# Mutants of a nanobody designed against 6-carboxy-5,6,7,8-tetrahydropterin synthase

The starting design is a 119-residue nanobody that sits across several strands and adjoining loops of its target, bacterial 6-carboxy-5,6,7,8-tetrahydropterin synthase. All structures and binding effects described here are computed predictions, not experimental measurements.

Target sequence: MFELIIDTDFAAAHNLRGYKGQCENLHGHNWKVQVVLKSEKLDNLGMVIDFREAKKLIGDVTKKFDHTYLNDMEHFKAENPTTENISRMIYRELTSAMPSGIKVEKVTTWESDRCGATYFE

Starting nanobody: QLQLVESGGGLVQPGGSLRLSCEASGFTLSNQFNYWYRQAPGKQRELVAFIFDERLIIYADSVKGRFTISRDNAKNTVYLQMNSLRPEDTAIYYCVTQDLRSFSGELYWGKGTPVTVSS

The predicted pose of the binder on its target:
């Protein structure tokens, strides 16, 4: 069993509706995203997937968040764009995008160097 | 170390224009989140405008179409162009910067520049 770890980031603005405090006001984060992929198999070159291909697939998902006001995204009109909900959305979109035989094990998104949330199933 | 100095406030008649400037020293504003906030007497502070870059600019509904935020990276300065000013725009205007170089994301506030709109 192999795990691949890919880190990326995006910059976006959000606010948390109904929060009692400063997070209800619009503010920005440089969100760091760590994706862990899992597979039993290697290809003919000894790779689970080319890291360039993995980064492209992950980037195609994260670019939807990058340079946006998250609250205006259709997904986040019904629920707050919390770090937890961002990790879950990225997890589910990547799960749909991965090639057969490669599983998304978990997604961790960091809103700061000390505070992150992981989603896994 | 970081200092933010606002300027360009003053007294103006309704319908007039002002341009606020916020010059940063000890820190580079490019690739940072920059904000203008205002606080009217007896009210809480409120967001006026936000800029990350040309692709991510956000305005409060009350100022859309009248105010424009911009940044000149060569001068390390953020601007707020305020047109068609109204008495309800009267407030102290604060420049705010969020430092993304550290993950702490701390907000740094200027001391503010007063704007009065009255006939």
């Amino acid at each position: 069993m192999f795990e691949l770890i890919i880190d990326t980031d995006f910059a976006a603005a959000h606010n948390l509706r109904g929060y009692k405090g400063q997070c209800e006001n619009l503010h920005g984060h440089n969100w760091k995203v760590q994706v862990v992929l899992k597979s039993e198999k290697l290809d003919n070159l000894g790779m689970v997937i080319d890291f360039r291909e993995a980064k492209k697939l992950i980037g195609d998902v994260t670019k939807k968040f990058d340079h946006t006001y998250l609250n205006d995204m259709e997904h986040f009109k019904a629920e707050n764009p919390t770090t937890e909900n961002i990790s879950r959305m990225i997890y589910r979109e990547l799960t749909s995008a991965m090639p057969s035989g490669i599983k998304v094990e978990k997604v961790t998104t960091w809103e700061s160097d000390r505070c992150g949330a992981t989603y896994f199933e | 170390q970081l200092q933010l100095v606002e300027s360009g406030g003053g007294l103006v008649q309704p319908g007039g224009s002002l341009r606020l400037s916020c010059e940063a020293s000890g820190f580079t504003l490019s690739n940072q989140f920059n904000y203008w906030y205002r606080q009217a007497p007896g009210k809480q502070r409120e967001l006026v405008a936000f800029i990350f870059d040309e692709r991510l600019i956000i305005y409060a509904d009350s100022v859309k179409g009248r105010f424009t935020i911009s940044r000149d990276n060569a001068k390390n300065t953020v601007y707020l162009q305020m047109n068609s000013l109204r008495p309800e725009d009267t407030a102290i205007y604060y420049c705010v910067t969020q430092d993304l170089r550290s993950f702490s994301g701390e907000l740094y506030w200027g001391k503010g520049t007063p704007v009065t709109v009255s006939s």

Numbering is sequential along each chain and follows no antibody scheme. In the binder's first recognition loop, CDR1, Phe33 and Tyr35 cover target His27, Gly28 and His29. Framework Leu47 joins Phe50 and Ile58 of CDR2 around target Leu26, while binder Phe52, Asp53, Arg55 and Leu56 gather at target His67. In CDR3, Gln98 hydrogen-bonds to the backbone of target Gly28, Leu100 rests against target Asn30, and Phe103 meets target Lys32. This design is the first baseline, and each mutant is made from and compared with the current baseline.

1. Mutating binder arginine 55 to threonine leaves predicted binding unchanged. Arginine lies against target His67, which the shorter threonine only grazes, and a backbone hydrogen bond appears between binder Phe103 and target Asp113. The arginine contact may be dispensable, or its loss may be offset. The baseline stays.

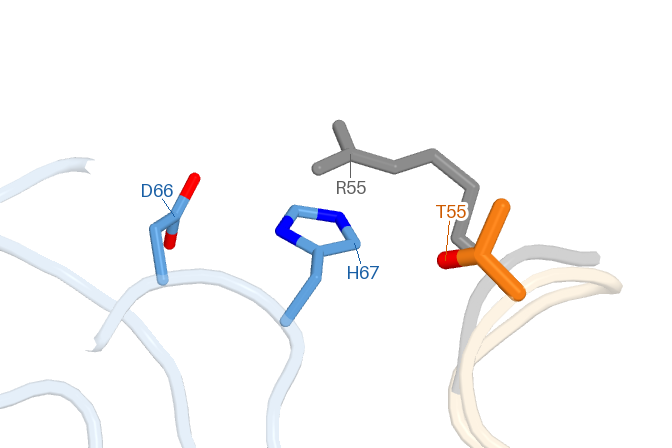
Arginine 55 to threonine near target Asp66 and His67, with the old side chain gray, the new one orange and target residues blue. The close-ups each come from a single predicted structure, whose polar contacts are dashed; the discussion ignores those that don't recur across predictions.

2. With binder phenylalanine 33 to aspartate and leucine 56 to tyrosine, predicted binding is greatly reduced. In the baseline, Phe33 contacts target Gly28 and His29, and Leu56 contacts target Ala12, His67 and Thr68. The mutant cannot be placed reliably on the target. Burying a charge or crowding the leucine's site could be responsible, but neither mutation is tested alone.

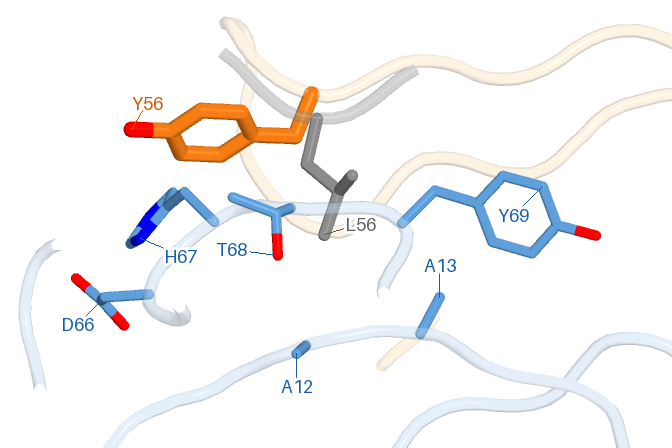
Leucine 56 to tyrosine, laid onto the baseline pose, with target residues including Ala12, His67 and Thr68.

3. Binder phenylalanine 103 to tyrosine comes out level in the prediction. The ring, now bearing a hydroxyl, leaves target Lys32 and only brushes Ser112 and Asp113, suggesting that the lysine contact is not essential.

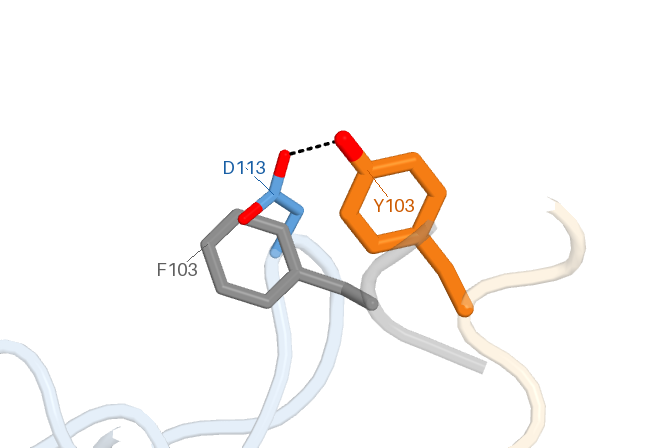
Phenylalanine 103 to tyrosine beside target Asp113, with the old binder laid onto the new pose.

4. Predicted binding is also unchanged by binder phenylalanine 103 to leucine. Contact moves from target Lys32 to Arg114, whose long side chain likewise offers some nonpolar surface. An aromatic ring appears unnecessary here, though the baseline keeps it.

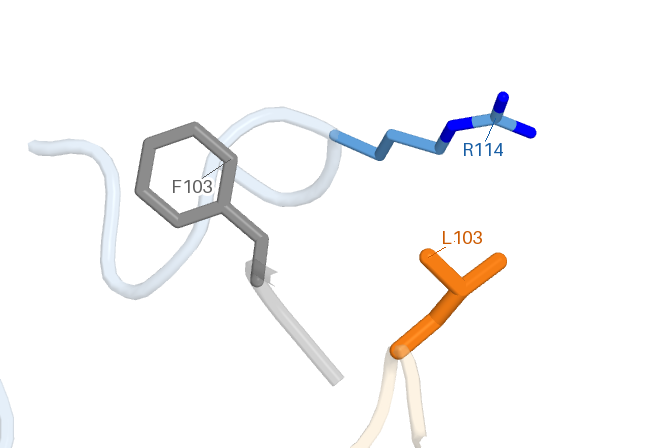
Phenylalanine 103 to leucine beside target Arg114, with the old binder laid onto the new pose.

5. Changing binder tyrosine 35 to glutamine makes no clear difference to predicted binding. Tyrosine leans on target His27 and hydrogen-bonds to the Gly28 backbone, whereas glutamine just reaches target Leu26. The contacts do not explain why this loss is tolerated.

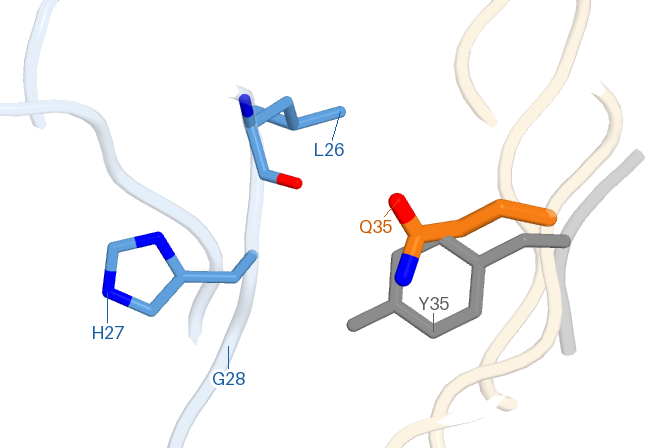
Tyrosine 35 to glutamine, with target Leu26, His27 and Gly28.

6. Binder leucine 107 to glutamine, in CDR3, ties with the baseline in the prediction. Leucine has no lasting target contact and glutamine only skims target His27, as fits a peripheral position. The starting design remains the baseline.

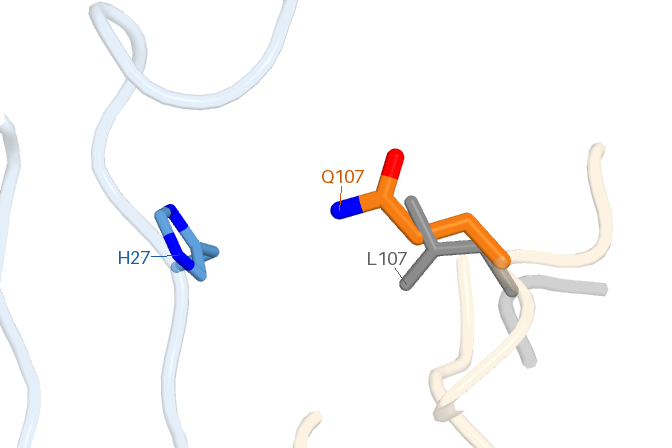
Leucine 107 to glutamine near target His27.

7. Binder leucine 100 to valine improves predicted binding. Leucine sits against target Asn30, while the shorter valine hardly reaches it. Less contact is favored here, perhaps because a bulky hydrocarbon is a poor neighbor for this polar amide. The mutant becomes the baseline.

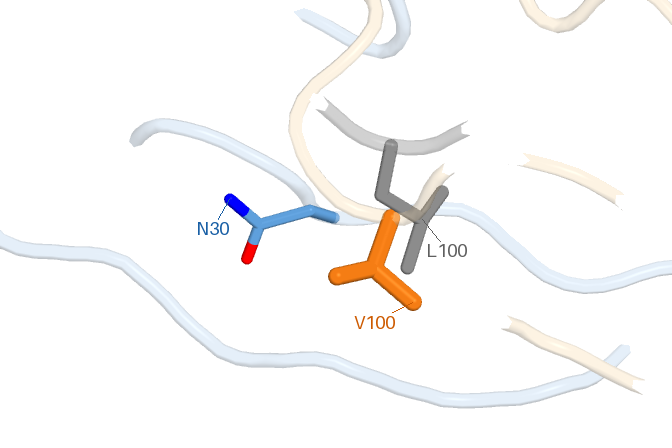
Leucine 100 to valine beside target Asn30.

8. The mutant combining binder valine 100 to alanine and phenylalanine 103 to methionine comes out ahead in the prediction. Valine's faint contact with target Asn30 gives way to a hydrogen bond made by the alanine backbone. Flexible methionine retains the contacts that phenylalanine makes in this baseline with target Lys32, Ser112 and Asp113 and adds Trp110, but loses a backbone hydrogen bond to Asp113. Target Ala12 also changes partners, from binder Leu56 to Phe33. This comparison cannot divide the credit, and both mutations are carried forward.

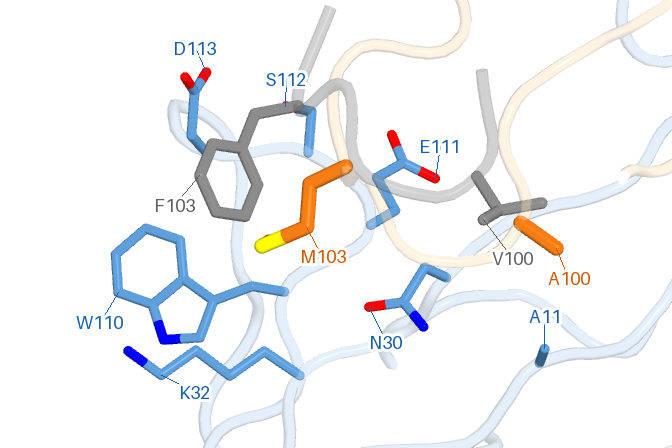
Valine 100 to alanine and phenylalanine 103 to methionine, with target residues including Asn30, Lys32, Trp110 and Asp113.

9. Pairing binder phenylalanine 52 to leucine with alanine 100 to valine reduces predicted binding. Leucine keeps the contact with target His67 but loses Ala11, and valine trades the hydrogen bond to target Asn30 for glancing contacts with Ala11 and Asn30. Either loss could matter, and a new backbone bond between binder Met103 and target Asp113 apparently does not compensate.

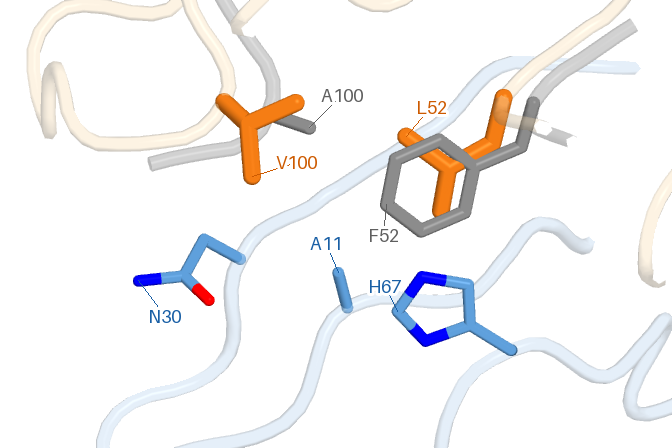
Phenylalanine 52 to leucine and alanine 100 to valine, with target Ala11, Asn30 and His67.

10. Binder alanine 100 to leucine falls far behind in the prediction. The backbone hydrogen bond to target Asn30 disappears, leaving only light contact with His29 and Asn30. This single mutation suggests that alanine lets the CDR3 backbone approach the target in a way that leucine obstructs.

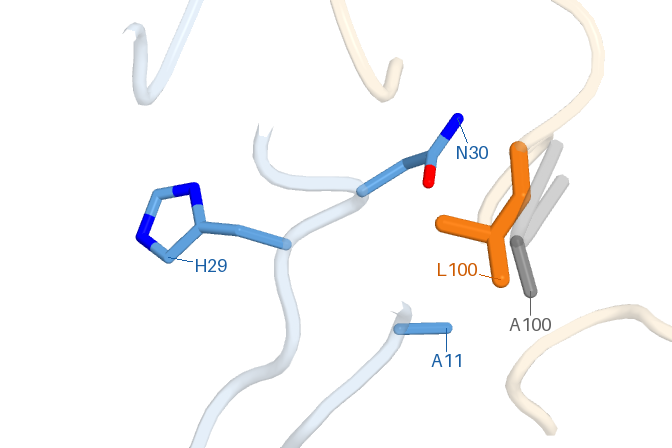
Alanine 100 to leucine, with target Ala11, His29 and Asn30.

11. Predicted binding is reduced by binder isoleucine 58 to tyrosine. Both side chains contact target Leu26 and Tyr69, so the contacts alone do not explain the result. Compact, branched isoleucine may fit this hydrophobic patch better.

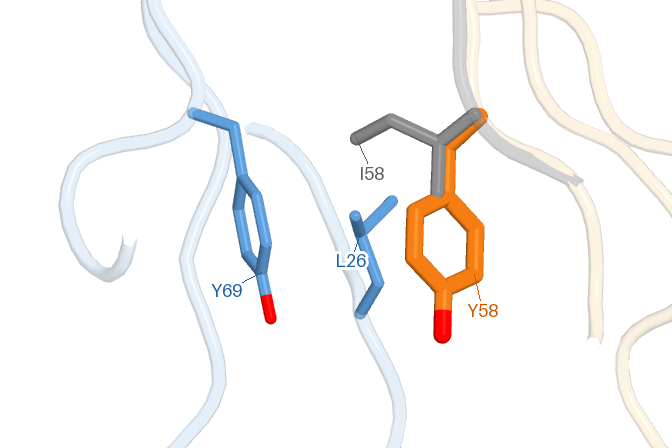
Isoleucine 58 to tyrosine, with target Leu26 and Tyr69.

12. Binder alanine 100 to phenylalanine comes out behind in the prediction. The ring lies against target Asn30, but the backbone hydrogen bond is lost, and target Ala12 passes from binder Phe33 to Leu56. Side-chain contact seems a poor substitute for the backbone interaction.

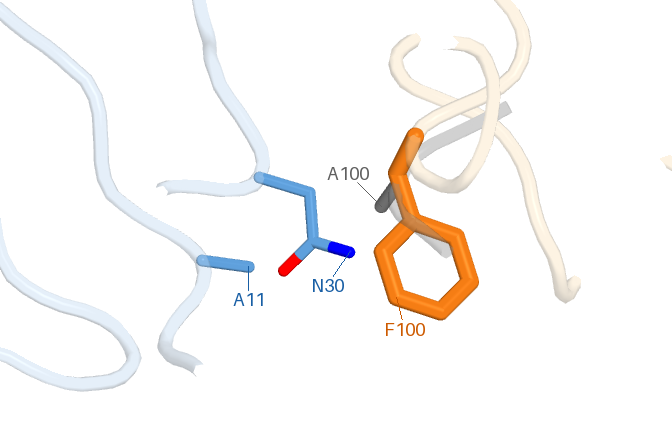
Alanine 100 to phenylalanine near target Ala11 and Asn30.

13. Mutating binder isoleucine 58 to asparagine sharply reduces predicted binding. Contact with target Leu26 persists, but that with Tyr69 is lost, while binder Leu56 regains target Ala12. A polar amide probably suits this hydrophobic patch even less than tyrosine, which at least offers a nonpolar ring.

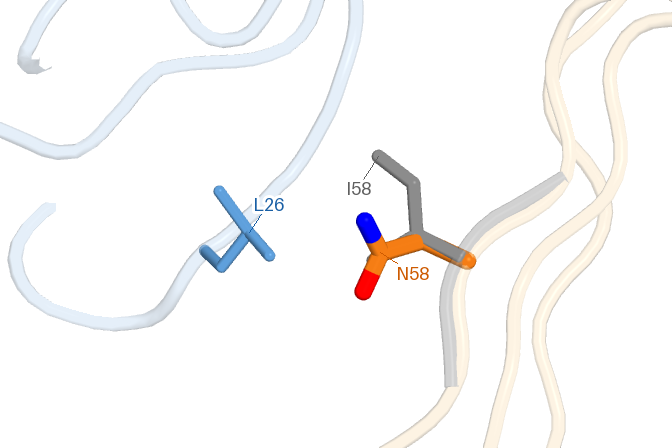
Isoleucine 58 to asparagine beside target Leu26, with the old binder laid onto the new pose.

14. Together, binder tyrosine 35 to glycine and serine 102 to threonine come out far behind in the prediction. Glycine gives up the contact with target His27 and the bond to Gly28, and threonine loses serine's slight contact with target Asn30. The nanobody shifts: its Tyr37 hydrogen-bonds to the backbone of target Leu26, its Phe50 meets His27, and its Ala100 loses the bond to Asn30. Since glutamine is tolerated at position 35, lost tyrosine contacts alone are an unlikely explanation. Removing the side chain entirely may unsettle the interface, though threonine could also contribute.

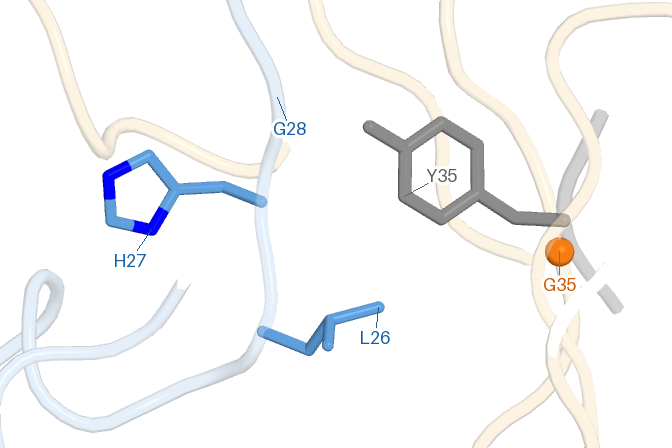
Tyrosine 35 to glycine, with target Leu26, His27 and Gly28.

15. With binder glycine 105 to asparagine, predicted binding is improved. Glycine makes no consistent target contact, whereas asparagine hydrogen-bonds to target His29 and the backbone of Glu111. An amide can both donate and accept hydrogen bonds, and here it plausibly anchors CDR3 to two target strands. Elsewhere, binder Leu56 gains target Ala12 and binder Met103 loses target Trp110. This mutant becomes the baseline.

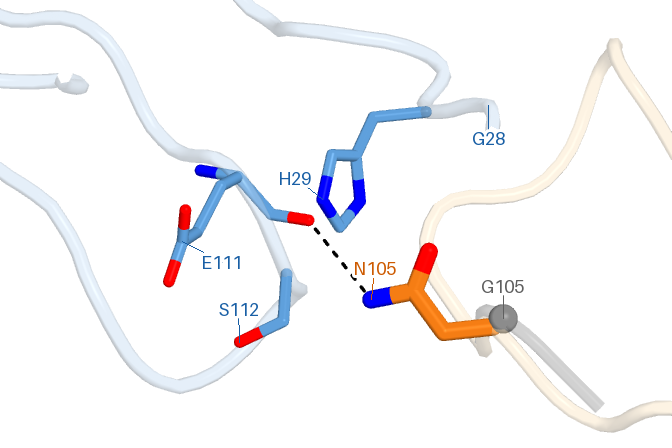
Glycine 105 to asparagine, with target Gly28, His29, Glu111 and Ser112.

16. Binder alanine 100 to tyrosine reduces predicted binding. The ring contacts target Ala11 and Asn30, binder Phe50 reaches target Gly28, and binder Met103 gains target Trp110 and a backbone bond with Asp113. These additions apparently fail to offset the loss of alanine's backbone hydrogen bond to Asn30, and alanine is retained.

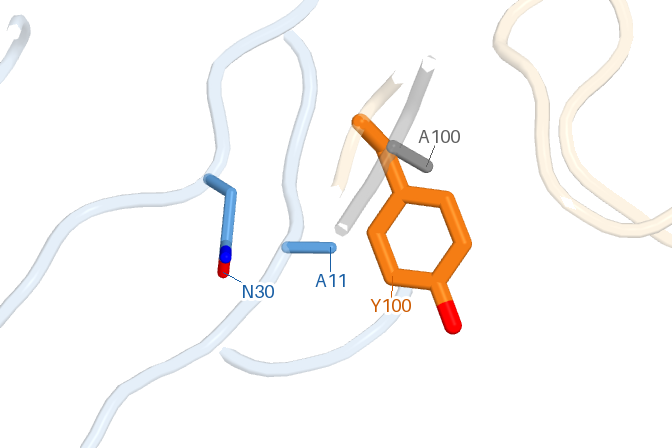
Alanine 100 to tyrosine near target Ala11 and Asn30.

The best design in the series is mutant 15, which differs from the start by leucine 100 to alanine, phenylalanine 103 to methionine and glycine 105 to asparagine. It comes out far ahead of the start in the prediction, and its interface is modelled with confidence.

Final nanobody: QLQLVESGGGLVQPGGSLRLSCEASGFTLSNQFNYWYRQAPGKQRELVAFIFDERLIIYADSVKGRFTISRDNAKNTVYLQMNSLRPEDTAIYYCVTQDARSMSNELYWGKGTPVTVSS

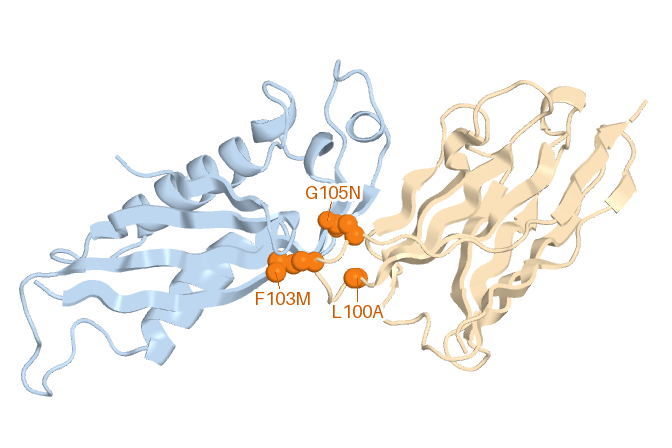
The final complex, with the target pale blue, the binder pale orange and the side chains of binder Ala100, Met103 and Asn105 as orange spheres.

Against this target, the predictions favor a largely hydrophobic binding face combined with well-placed hydrogen bonds. Binder Leu47, Phe50 and Ile58 surround target Leu26, and isoleucine is preferred at 58 over tyrosine and especially asparagine. Binder Phe33, Phe52 and Leu56 together cover target Ala11 to Ala13, Gly28, His29 and His67 to Tyr69, although support for these three comes only from double mutants. Binder Asp53 and Gln98 supply hydrogen bonds whose importance is untested.

In CDR3, the predictions favor alanine at 100, where the backbone bonds to target Asn30, and asparagine at 105, which bridges target His29 and Glu111. Methionine is compatible with position 103, but its own benefit is not isolated, and binder positions 55 and 107 tolerate the mutations tried. The predictions argue against bulky side chains at 100 and polar ones at 58. Less certainly, they also disfavor aspartate at 33, glycine at 35, leucine at 52 and tyrosine at 56.